The target, an integrase from a Poribacteria bacterium or possibly one domain of it: MAQTPKNHQTRTKSIGKWTIRIRSYQLGDVYICTVDNVSPGAVIARSTAATRADAESEALAQAKAAMA

The starting antibody Fv, numbered sequentially along each chain: VH: EVQLVESGPSLVKPSQTLSLTCSVTGDSVTRGQWNWIRKFPGNKLEFMGYISYNGATLYKPSLKSRISITRDTSKNQYFLQLNSVTAEDTATYYCARDDSSGGTFLWILVYWGQGTSVTVSS VL: DIQMTQTTSSLSASLGDGITISCRASQDVRFDLNWYQQKPDGTVKLLIYYRKLLQSGVPSRFSGSGSGTDYSLTISNLEQEDIATYFCQQDRNGIRTFGGGTKLEIK

Computed backbone of the complex, before any changes:
């Protein structure tokens, strides 16, 4: 039986001149978080973790590093 | 329902550019993430890179100086160009799409083409 | 690059047996470990994603396990259709890499 993504959350945040979009969701026991720049919309960072907080924290750290 | 079909030359001479096309049906190349993967003699698989829904690309670092992945949204196709090929580029080339569910990317390679064999030889 | 190692290159088993295929990563790949099946005709199919989630249409006799650097694919009650080569694949940092494959033959 295939797993369906659930518990989706989406928010945006400003980092310098950029607006980023932070999306997270759950597949089974894993949380996935991606960060993209809203314009042009490219995925900047992706992380997986056992909790949403950890997945978001790591993805945000990666995104900040890539944008610096 | 999503179907991918690779096409292009089966023989390319060393130092030339290998150019392949993936023709897509059942979805738009403006949605999803579109990959090139190759299988060498001896069955070793290598991820080469992808072009995402917004046109952004990611390439395997060892190929970055020679690879280009592009798309033509009007033809619903995406392309591989690999410059300066050698015999070590002889492989079966696959196009593949990451899956999504309810608009959410899953970062898993579910849809694969049947592959096209390319030999690099003089 | 993260290297993926499948030390068993080929494996032979009988119908109805269970087998386990091992995969080791050169560094922690966390949850980002998938398994693929390539049939003799060249057809490639995803079996298991994110270590242990079963892809739609894949029989429940397939299962995945592991964490960190050590992962396994288990196939129980082997059937003739399971003749294939099995690859692990990691996606920890966006640059996907595959194991060398394990070829399964059924006698």
């Amino acid at each position: 039986m295939a797993q369906t993504p659930k518990n989706h959350q989406t928010r945006t945040k400003s980092i310098g001149k950029w607006t980023i979009r932070i999306r997270s969701y759950q597949l089974g026991d894993v949380y996935i978080c991606t960060v993209d720049n809203v314009s042009p919309g490219a995925v900047i960072a992706r992380s997986t973790a056992a909790t949403r907080a950890d997945a978001e924290s790591e993805a945000l750290a990666q995104a900040k590093a890539a944008m610096a | 329902e999503v179907q991918l079909v690779e096409s292009g030359p089966s023989l390319v001479k060393p130092s030339q550019t290998l150019s392949l096309t993936c023709s897509v049906t059942g979805d738009s190349v403006t949605r999803g993430q579109w990959n090139w993967i190759r299988k060498f003699p001896g069955n070793k698989l290598e991820f080469m890179g992808y072009i995402s829904y917004n046109g952004a690309t990611l390439y395997k670092p060892s190929l970055k100086s020679r690879i280009s992945i592009t798309r033509d949204t009007s033809k619903n196709q995406y392309f591989l160009q690999l410059n300066s090929v050698t015999a070590e580029d002889t492989a079966t080339y696959y196009c593949a799409r990451d899956d999504s569910s309810g608009g959410t990317f899953l970062w898993i390679l579910v849809y694969w083409g049947q592959g096209t064999s390319v030999t690099v030889s003089s | 690059d993260i290297q993926m190692t499948q030390t068993t290159s080929s494996l032979s088993a009988s119908l109805g047996d269970g087998i386990t295929i091992s995969c080791r990563a050169s560094q922690d790949v966390r949850f980002d470990l998938n398994w693929y099946q390539q049939k003799p005709d060249g057809t490639v199919k995803l079996l298991i994603y994110y270590r242990k989630l079963l892809q739609s249409g894949v029989p429940s006799r397939f299962s995945g396990s592991g964490s960190g650097t050590d992962y396994s694919l288990t196939i129980s009650n082997l059937e003739q259709e399971d003749i294939a080569t099995y690859f692990c694949q990691q996606d920890r940092n966006g640059i996907r890499t595959f194991g060398g494959g394990t070829k399964l033959e059924i006698k």

The site is a strand surface with flanking loops. Heavy-chain CDR-H3 lies over target Pro5, Tyr25, Leu27, Thr34, Val43 and Arg46, while CDR-H2 meets the loop at Gly41 and Ala42. The light chain covers target Leu27, Val30, Ile32 and Thr48 to Ala50, and forms salt bridges with Asp29, Arg46 and Glu58. All structures here, and all verdicts on whether binding rises, falls or holds, are computed rather than measured.

Round 1 combines heavy-chain N54I/S101P with light-chain R92G, and the predicted direction of binding is level. Heavy-chain Ile54 still rests on target Ala42 but cannot make the asparagine's hydrogen bond to the Gly41 backbone. Heavy-chain position 101 moves from target Pro5 to Met1, which heavy-chain Asp99 also picks up. Light-chain Gly92 gives up the salt bridge to target Glu58. Either the lost polar contacts are worth little or the new packing offsets them. The starting design remains the incumbent.

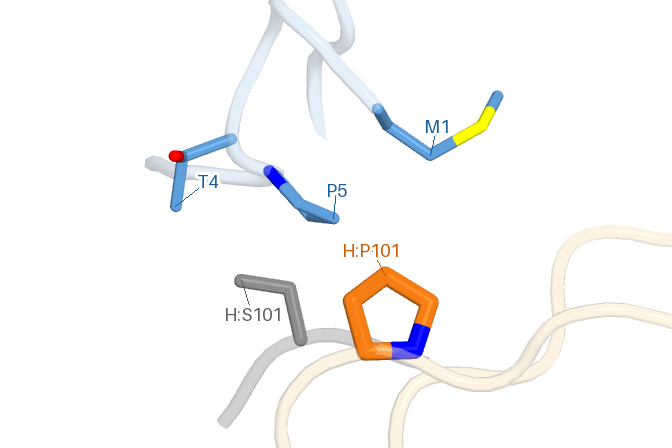
Heavy-chain S101P near target Met1, Thr4 and Pro5, with the old side chain gray, the new one orange and target residues blue. Each close-up shows one of several predicted models, with close polar atoms joined by dashes; the text goes by what most predictions agree on, which may be fewer bonds.

Round 2 pairs heavy-chain A56N with light-chain L53Y, and together they appear to favor binding in the model. In CDR-H2, Asn56 packs against target Ala42, which alanine only grazed. In CDR-L2, Leu53 lay on target Gln3 and Leu27; tyrosine keeps Gln3, trades Leu27 for Gly28, and hydrogen-bonds to the backbone and side chain of Asp29. Both larger residues plausibly fill space at the rim, though their shares cannot be separated. This variant becomes the incumbent.

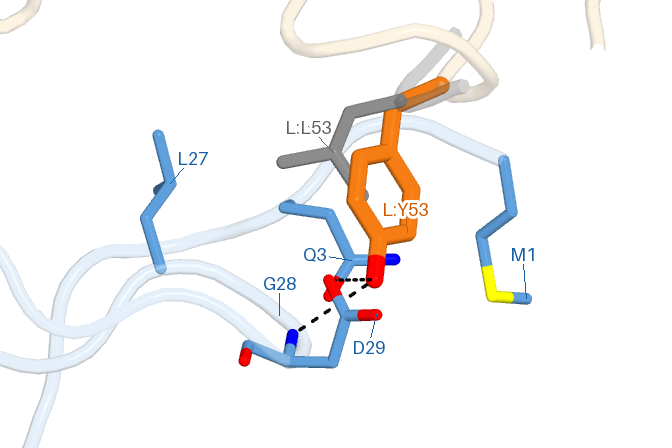
Light-chain L53Y among target Gln3, Leu27, Gly28 and Asp29.

Round 3 tries heavy-chain S100E with light-chain R96Y, a variant predicted to bind less strongly than the incumbent. Neither CDR3 position holds a steady target contact before or after, so the contacts do not explain the drop. Both swaps are set aside.

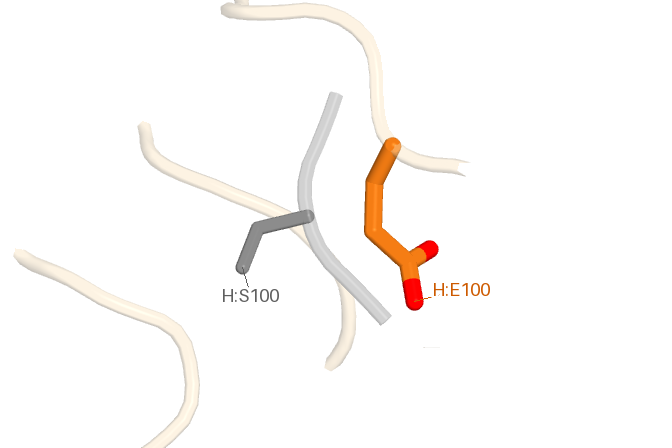
Heavy-chain S100E, with the old binder laid onto the new pose and no target residue near enough to draw.

If we introduce light-chain D91E/G94S, as round 4 does, we can expect steady binding. Asp91 in CDR-L3 only brushes target Arg46, whereas Glu91 hydrogen-bonds to it through the binder's backbone, an interaction that needs no particular side chain. Position 94 stays clear of the target as glycine or serine. The incumbent stands.

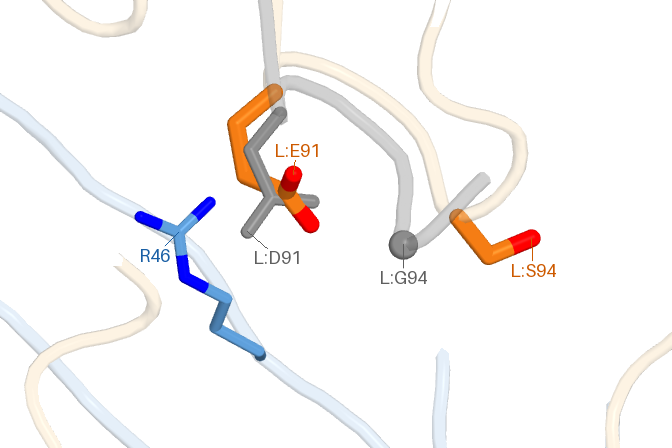
Light-chain D91E/G94S beside target Arg46.

What round 5's heavy-chain L106Y and light-chain F31I/Y50F do to predicted binding is reduce it sharply. Heavy-chain Leu106 sat on target Pro5 and Leu27, and tyrosine finds no lasting contact. Light-chain Phe31 spanned target Val30, Thr48, Ala49 and Ala50, while the smaller isoleucine reaches only Val30 and Thr48. Light-chain Phe50 preserves the packing on target Leu27 and Ile32. Heavy-chain Asn56 and light-chain Asp32 also lose packing. Thinner hydrophobic coverage is the likely cost, and nothing is kept.

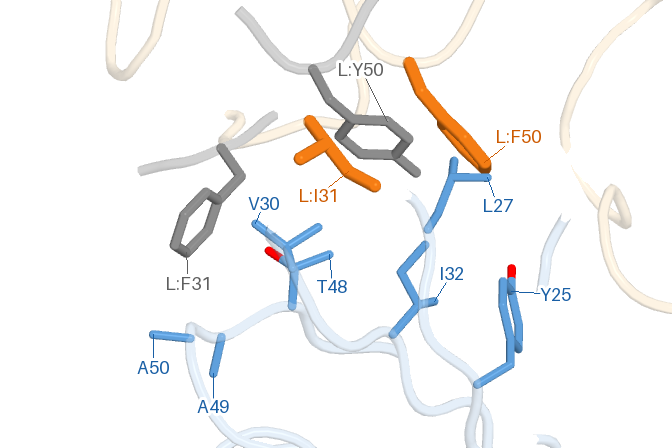
Light-chain F31I/Y50F against target Leu27, Val30, Ile32 and Thr48 to Ala50.

Upon heavy-chain N56R and light-chain Y53F in round 6, the complex is predicted to form about as readily. Heavy-chain Arg56 packs on target Ala42 as asparagine did. Light-chain Phe53 keeps target Gln3 and Gly28 but, lacking a hydroxyl, loses the hydrogen bonding to Asp29. This suggests that the ring matters more than its hydroxyl, unless the arginine is compensating. The incumbent is unchanged.

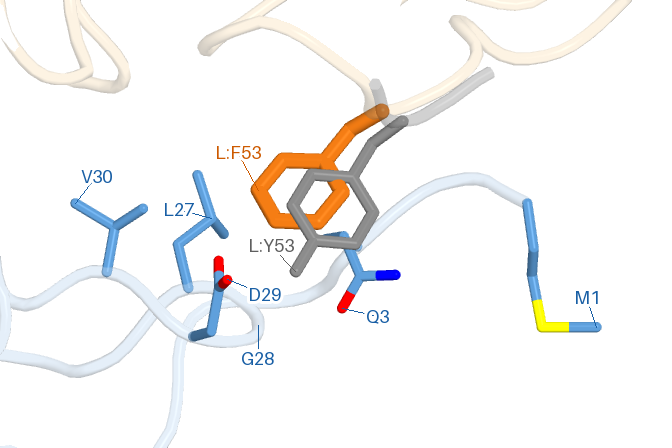
Light-chain Y53F near target Gln3, Gly28 and Asp29.

Round 7 takes heavy-chain L106F with light-chain F31S, and predicted binding heads steeply downward. The model cannot settle on a reliable placement for the variant, so there are no new contacts to read. Serine is probably too small to replace the ring over target Val30 and Thr48 to Ala50, and phenylalanine may fit poorly where leucine met Pro5 and Leu27. The pair is dropped.

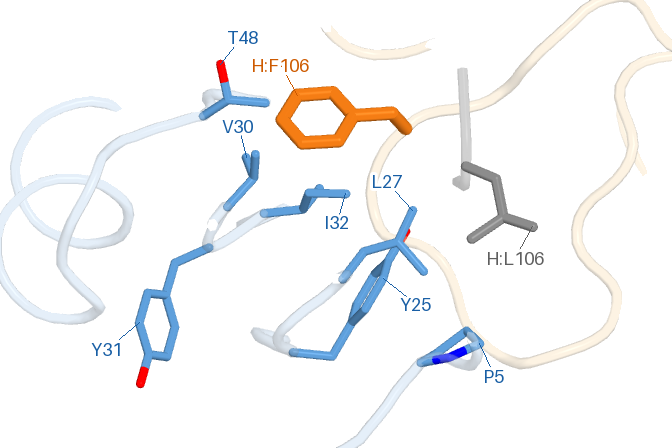
Heavy-chain L106F, laid onto the earlier design's pose, near target Pro5, Tyr25 and Leu27.

Taken together, round 8's heavy-chain W107E and light-chain F31D appear to disfavor modelled binding heavily. Again no trustworthy complex emerges. Heavy-chain Trp107 packed against target Arg46, and light-chain Phe31 covered a largely nonpolar patch. An acid might seem a natural partner for arginine, but these swaps remove broad rings and introduce charges that are presumably costly to bury. Neither is retained.

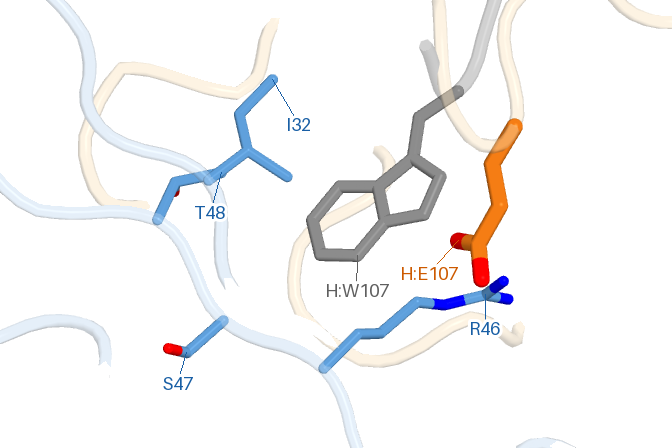
Heavy-chain W107E, laid onto the earlier design's pose, near target Ile32, Arg46, Ser47 and Thr48.

The light-chain Y49P/K52F variant of round 9 is predicted to bind far less strongly than the incumbent. Framework Tyr49 hydrogen-bonded to the backbone of target Gln3 and packed on Gln3 and Leu27; proline does none of this and may also distort the strand leading into CDR-L2. Phe52 merely skims target Asp29, with which lysine formed a salt bridge. Either loss could be responsible, and the incumbent stays.

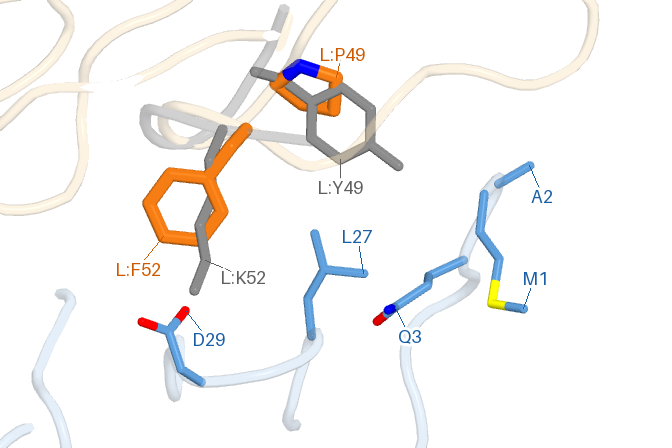
Light-chain Y49P/K52F near target Gln3, Leu27 and Asp29.

With light-chain R92Y/G94K in round 10, the expectation is looser binding. Tyr92 replaces the salt bridge to target Glu58 with a glancing contact, and Lys94 only just reaches target Ile44. Round 1 lost the same bridge without a net penalty, so tyrosine's bulk, or a positive charge close to target Ile44 and Arg46, may be the better explanation. Both swaps are discarded.

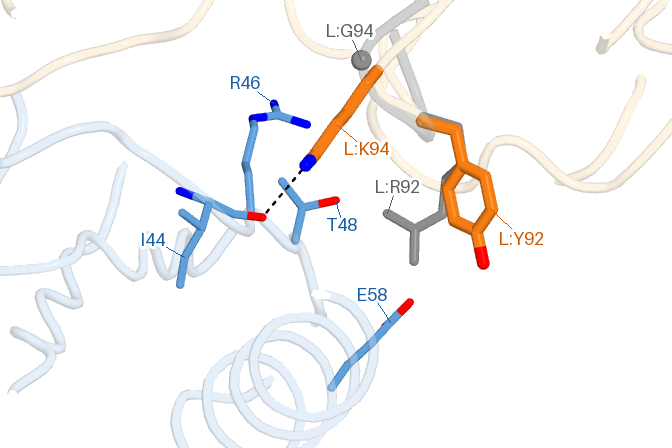
Light-chain R92Y/G94K near target Ile44, Arg46, Thr48 and Glu58.

The computed effect of round 11's heavy-chain F105Y and light-chain Y50M is to reduce binding greatly. Heavy-chain Tyr105 keeps its backbone hydrogen bond to target Tyr25 and adds packing on Thr34. Light-chain Met50 holds target Ile32 but leaves Leu27 for Val30 and Thr48. These contacts hardly account for so large a fall, though a flexible methionine may be a poor substitute for a flat ring. The incumbent carries on.

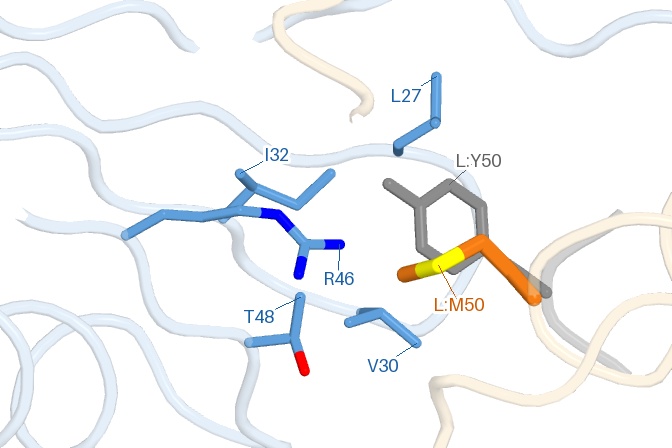
Light-chain Y50M among target Leu27, Val30, Ile32 and Thr48.

After light-chain Y49F/R92L in round 12, the modelled complex forms about as readily as before. Phe49 stays on target Leu27 while losing its hydrogen bond and packing at Gln3. Leu92 does not engage the target, but light-chain Asp91 gains a salt bridge to target Arg46, and heavy-chain Asn56 slips off Ala42. Set beside round 9, this hints that position 49 needs its ring more than its hydroxyl. Nothing is carried forward.

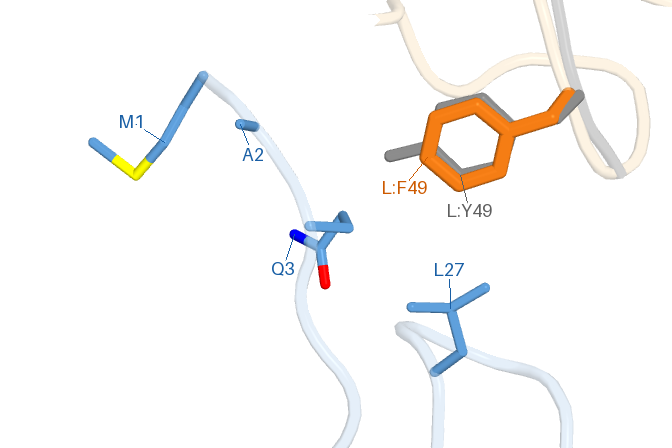
Light-chain Y49F near target Gln3 and Leu27.

For round 13, light-chain F31K/L54I, the predicted direction is sharply downward. Lys31 only grazes target Asp29 and Val30, abandoning the patch that phenylalanine covered. Ile54 loses leucine's faint contact with target Met1 and Ala2. The pose shifts, and heavy-chain Tyr53 loses its hydrogen bond to the target Gly41 backbone. Because L54I is conservative and peripheral, the loss of Phe31 is the likelier cause. The variant is dropped.

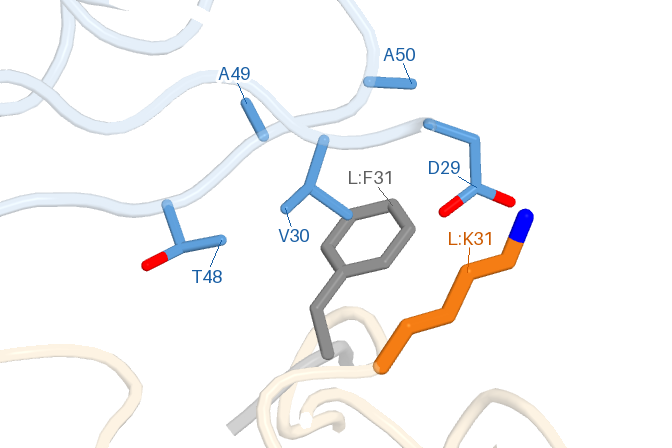
Light-chain F31K near target Asp29, Val30 and Thr48 to Ala50.

As a pair, heavy-chain G103S and light-chain R92K in round 14 appear binding-neutral in the model. Heavy-chain Ser103 packs against target Arg23 and hydrogen-bonds to it, where glycine had no steady contact. Light-chain Lys92 retains the positive charge yet loses the bridge to target Glu58, just brushing Arg46. The changes may cancel, or both may be minor. The incumbent remains.

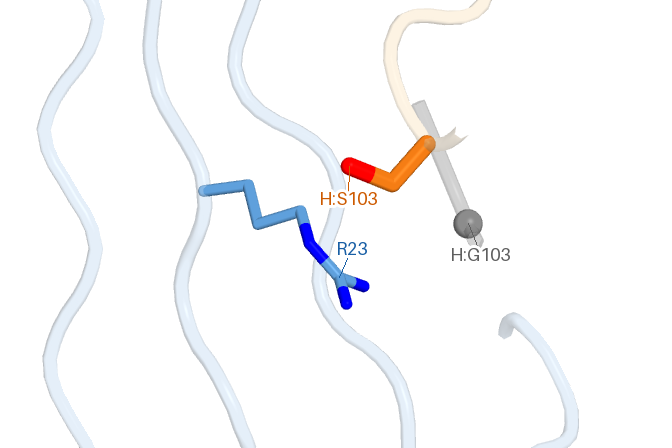
Heavy-chain G103S beside target Arg23, with the old binder laid onto the new pose.

Round 15's light-chain Q55E/G94L/R96Y variant is predicted to bind more strongly than the incumbent. None of these positions had a steady target contact. Glu55 now packs on target Met1 and hydrogen-bonds to its backbone, while Leu94 lies across Val43, Ile44 and Arg46. That largely nonpolar surface plausibly suits leucine better than the serine or lysine tried earlier. Tyr96 still makes no contact, and its presence here suggests that heavy-chain S100E may have been the liability in round 3. Heavy-chain Asn56 gains hydrogen bonds to the target Pro40 and Gly41 backbone as heavy-chain Tyr53 loses its own to Gly41. All three swaps enter the incumbent, with credit unassigned.

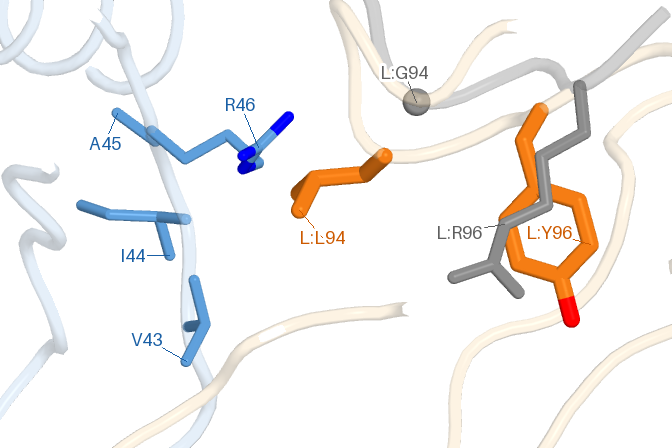
Light-chain G94L/R96Y near target Val43, Ile44, Ala45 and Arg46.

If we introduce heavy-chain S52D and light-chain D91S in round 16, the prediction is tighter binding. Heavy-chain Asp52 comes just within reach of target Gly41 and Ala42, which serine did not steadily touch. Light-chain Ser91 keeps the backbone hydrogen bond to target Arg46, so an acid seems unnecessary there. Heavy-chain Val110 loses packing on target Met1, as does light-chain Tyr53 on Asp29. The contacts do not explain the gain, but both swaps join the incumbent.

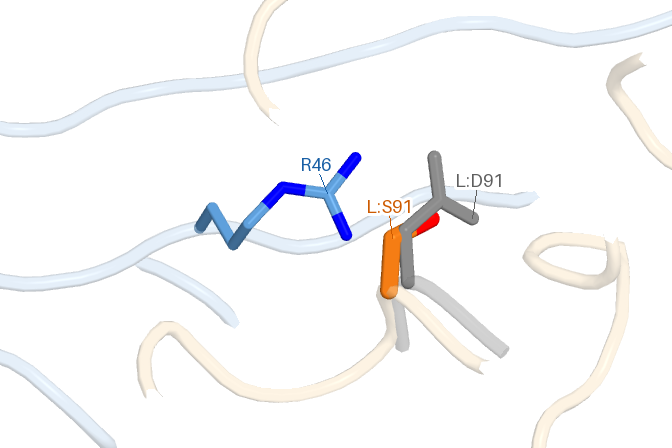
Light-chain D91S beside target Arg46.

What heavy-chain W107F/I108V/L109F does to predicted binding in round 17 is essentially nothing. Phe107 keeps tryptophan's packing on target Thr34 and Arg46 and exchanges Val43 for Ile32. Val108 settles against target Met1, as do heavy-chain Leu106 and Val110, while Phe109 stays out of contact. Light-chain Tyr50 takes over packing on target Thr48 from Asp32. A smaller aromatic residue thus seems acceptable at 107, at least in this company. The incumbent holds.

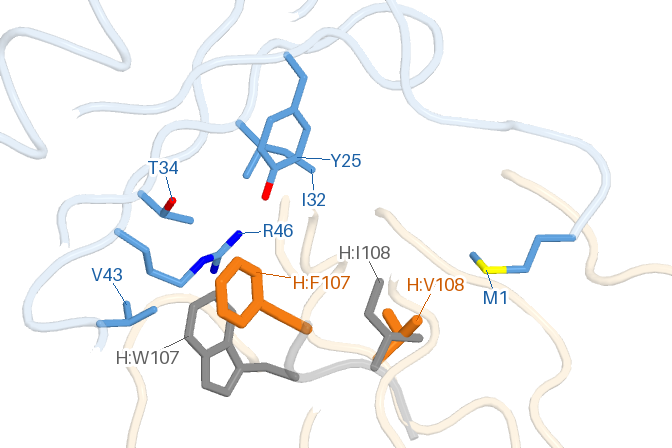
Heavy-chain W107F/I108V near target Met1, Ile32, Thr34, Val43 and Arg46.

Upon heavy-chain T104V and light-chain D32N in round 18, the complex is predicted to form less readily. Heavy-chain Val104 packs on target Pro5 and Tyr25 just as threonine did. Light-chain Asn32 keeps the hydrogen bond to target Thr48 but loses its packing there and, being neutral, the salt bridge to Arg46. Neighboring light-chain Phe31 comes away from target Thr48, Ala49 and Ala50. The lost charge is the more likely cause, perhaps because it helps seat CDR-L1. Neither swap is kept.

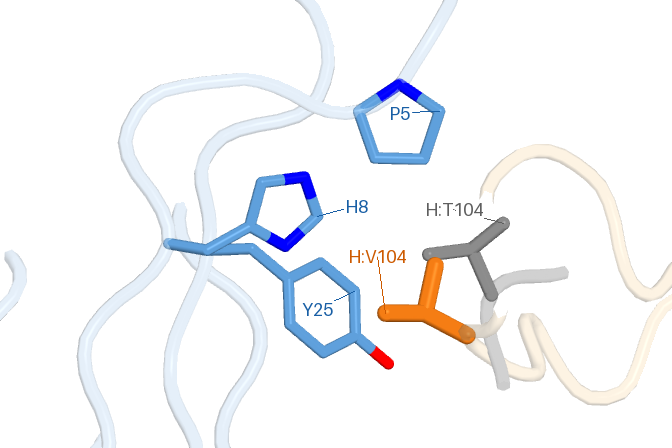
Heavy-chain T104V near target Pro5, His8 and Tyr25.

The best design is the round 16 incumbent, carrying heavy-chain S52D/A56N and light-chain L53Y/Q55E/D91S/G94L/R96Y. It is predicted to bind far better than the start, with a confidently modelled interface.

Its sequence: VH: EVQLVESGPSLVKPSQTLSLTCSVTGDSVTRGQWNWIRKFPGNKLEFMGYIDYNGNTLYKPSLKSRISITRDTSKNQYFLQLNSVTAEDTATYYCARDDSSGGTFLWILVYWGQGTSVTVSS VL: DIQMTQTTSSLSASLGDGITISCRASQDVRFDLNWYQQKPDGTVKLLIYYRKYLESGVPSRFSGSGSGTDYSLTISNLEQEDIATYFCQQSRNLIYTFGGGTKLEIK

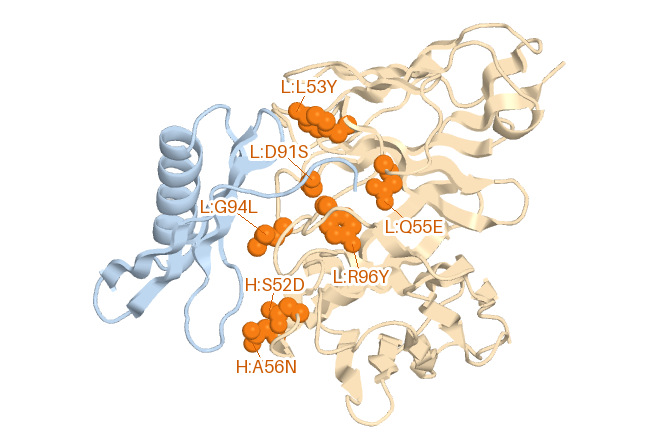
The whole final complex, with the target pale blue, the binder pale orange and side chains that differ from the start as orange spheres.

The predictions favor a binder that covers this target's nonpolar strand surface, though no swap was tested alone. The clearest case is light-chain Phe31 over target Val30 and Thr48 to Ala50, since every variant replacing it fares far worse. Aromatic rings also seem preferred at light-chain 49 and 50, around target Leu27 and Ile32, and at heavy-chain 107 against Arg46, with leucine at heavy-chain 106. Among charges, light-chain Asp32 facing target Arg46 looks worth keeping, as do light-chain Arg51 and Lys52 facing Asp29, on thinner evidence. The bridge from light-chain Arg92 to target Glu58 appears dispensable.

Predicted gains accompany added reach at the edges: a ring at light-chain 53 near target Gln3 and Gly28, leucine at light-chain 94 on Val43 and Ile44, glutamate at light-chain 55 by Met1, and asparagine at heavy-chain 56 against the Pro40 to Ala42 loop. The predictions argue against small or charged replacements for the central rings, aromatic bulk at heavy-chain 106, proline at light-chain 49, lysine at light-chain 94, and neutralizing light-chain Asp32.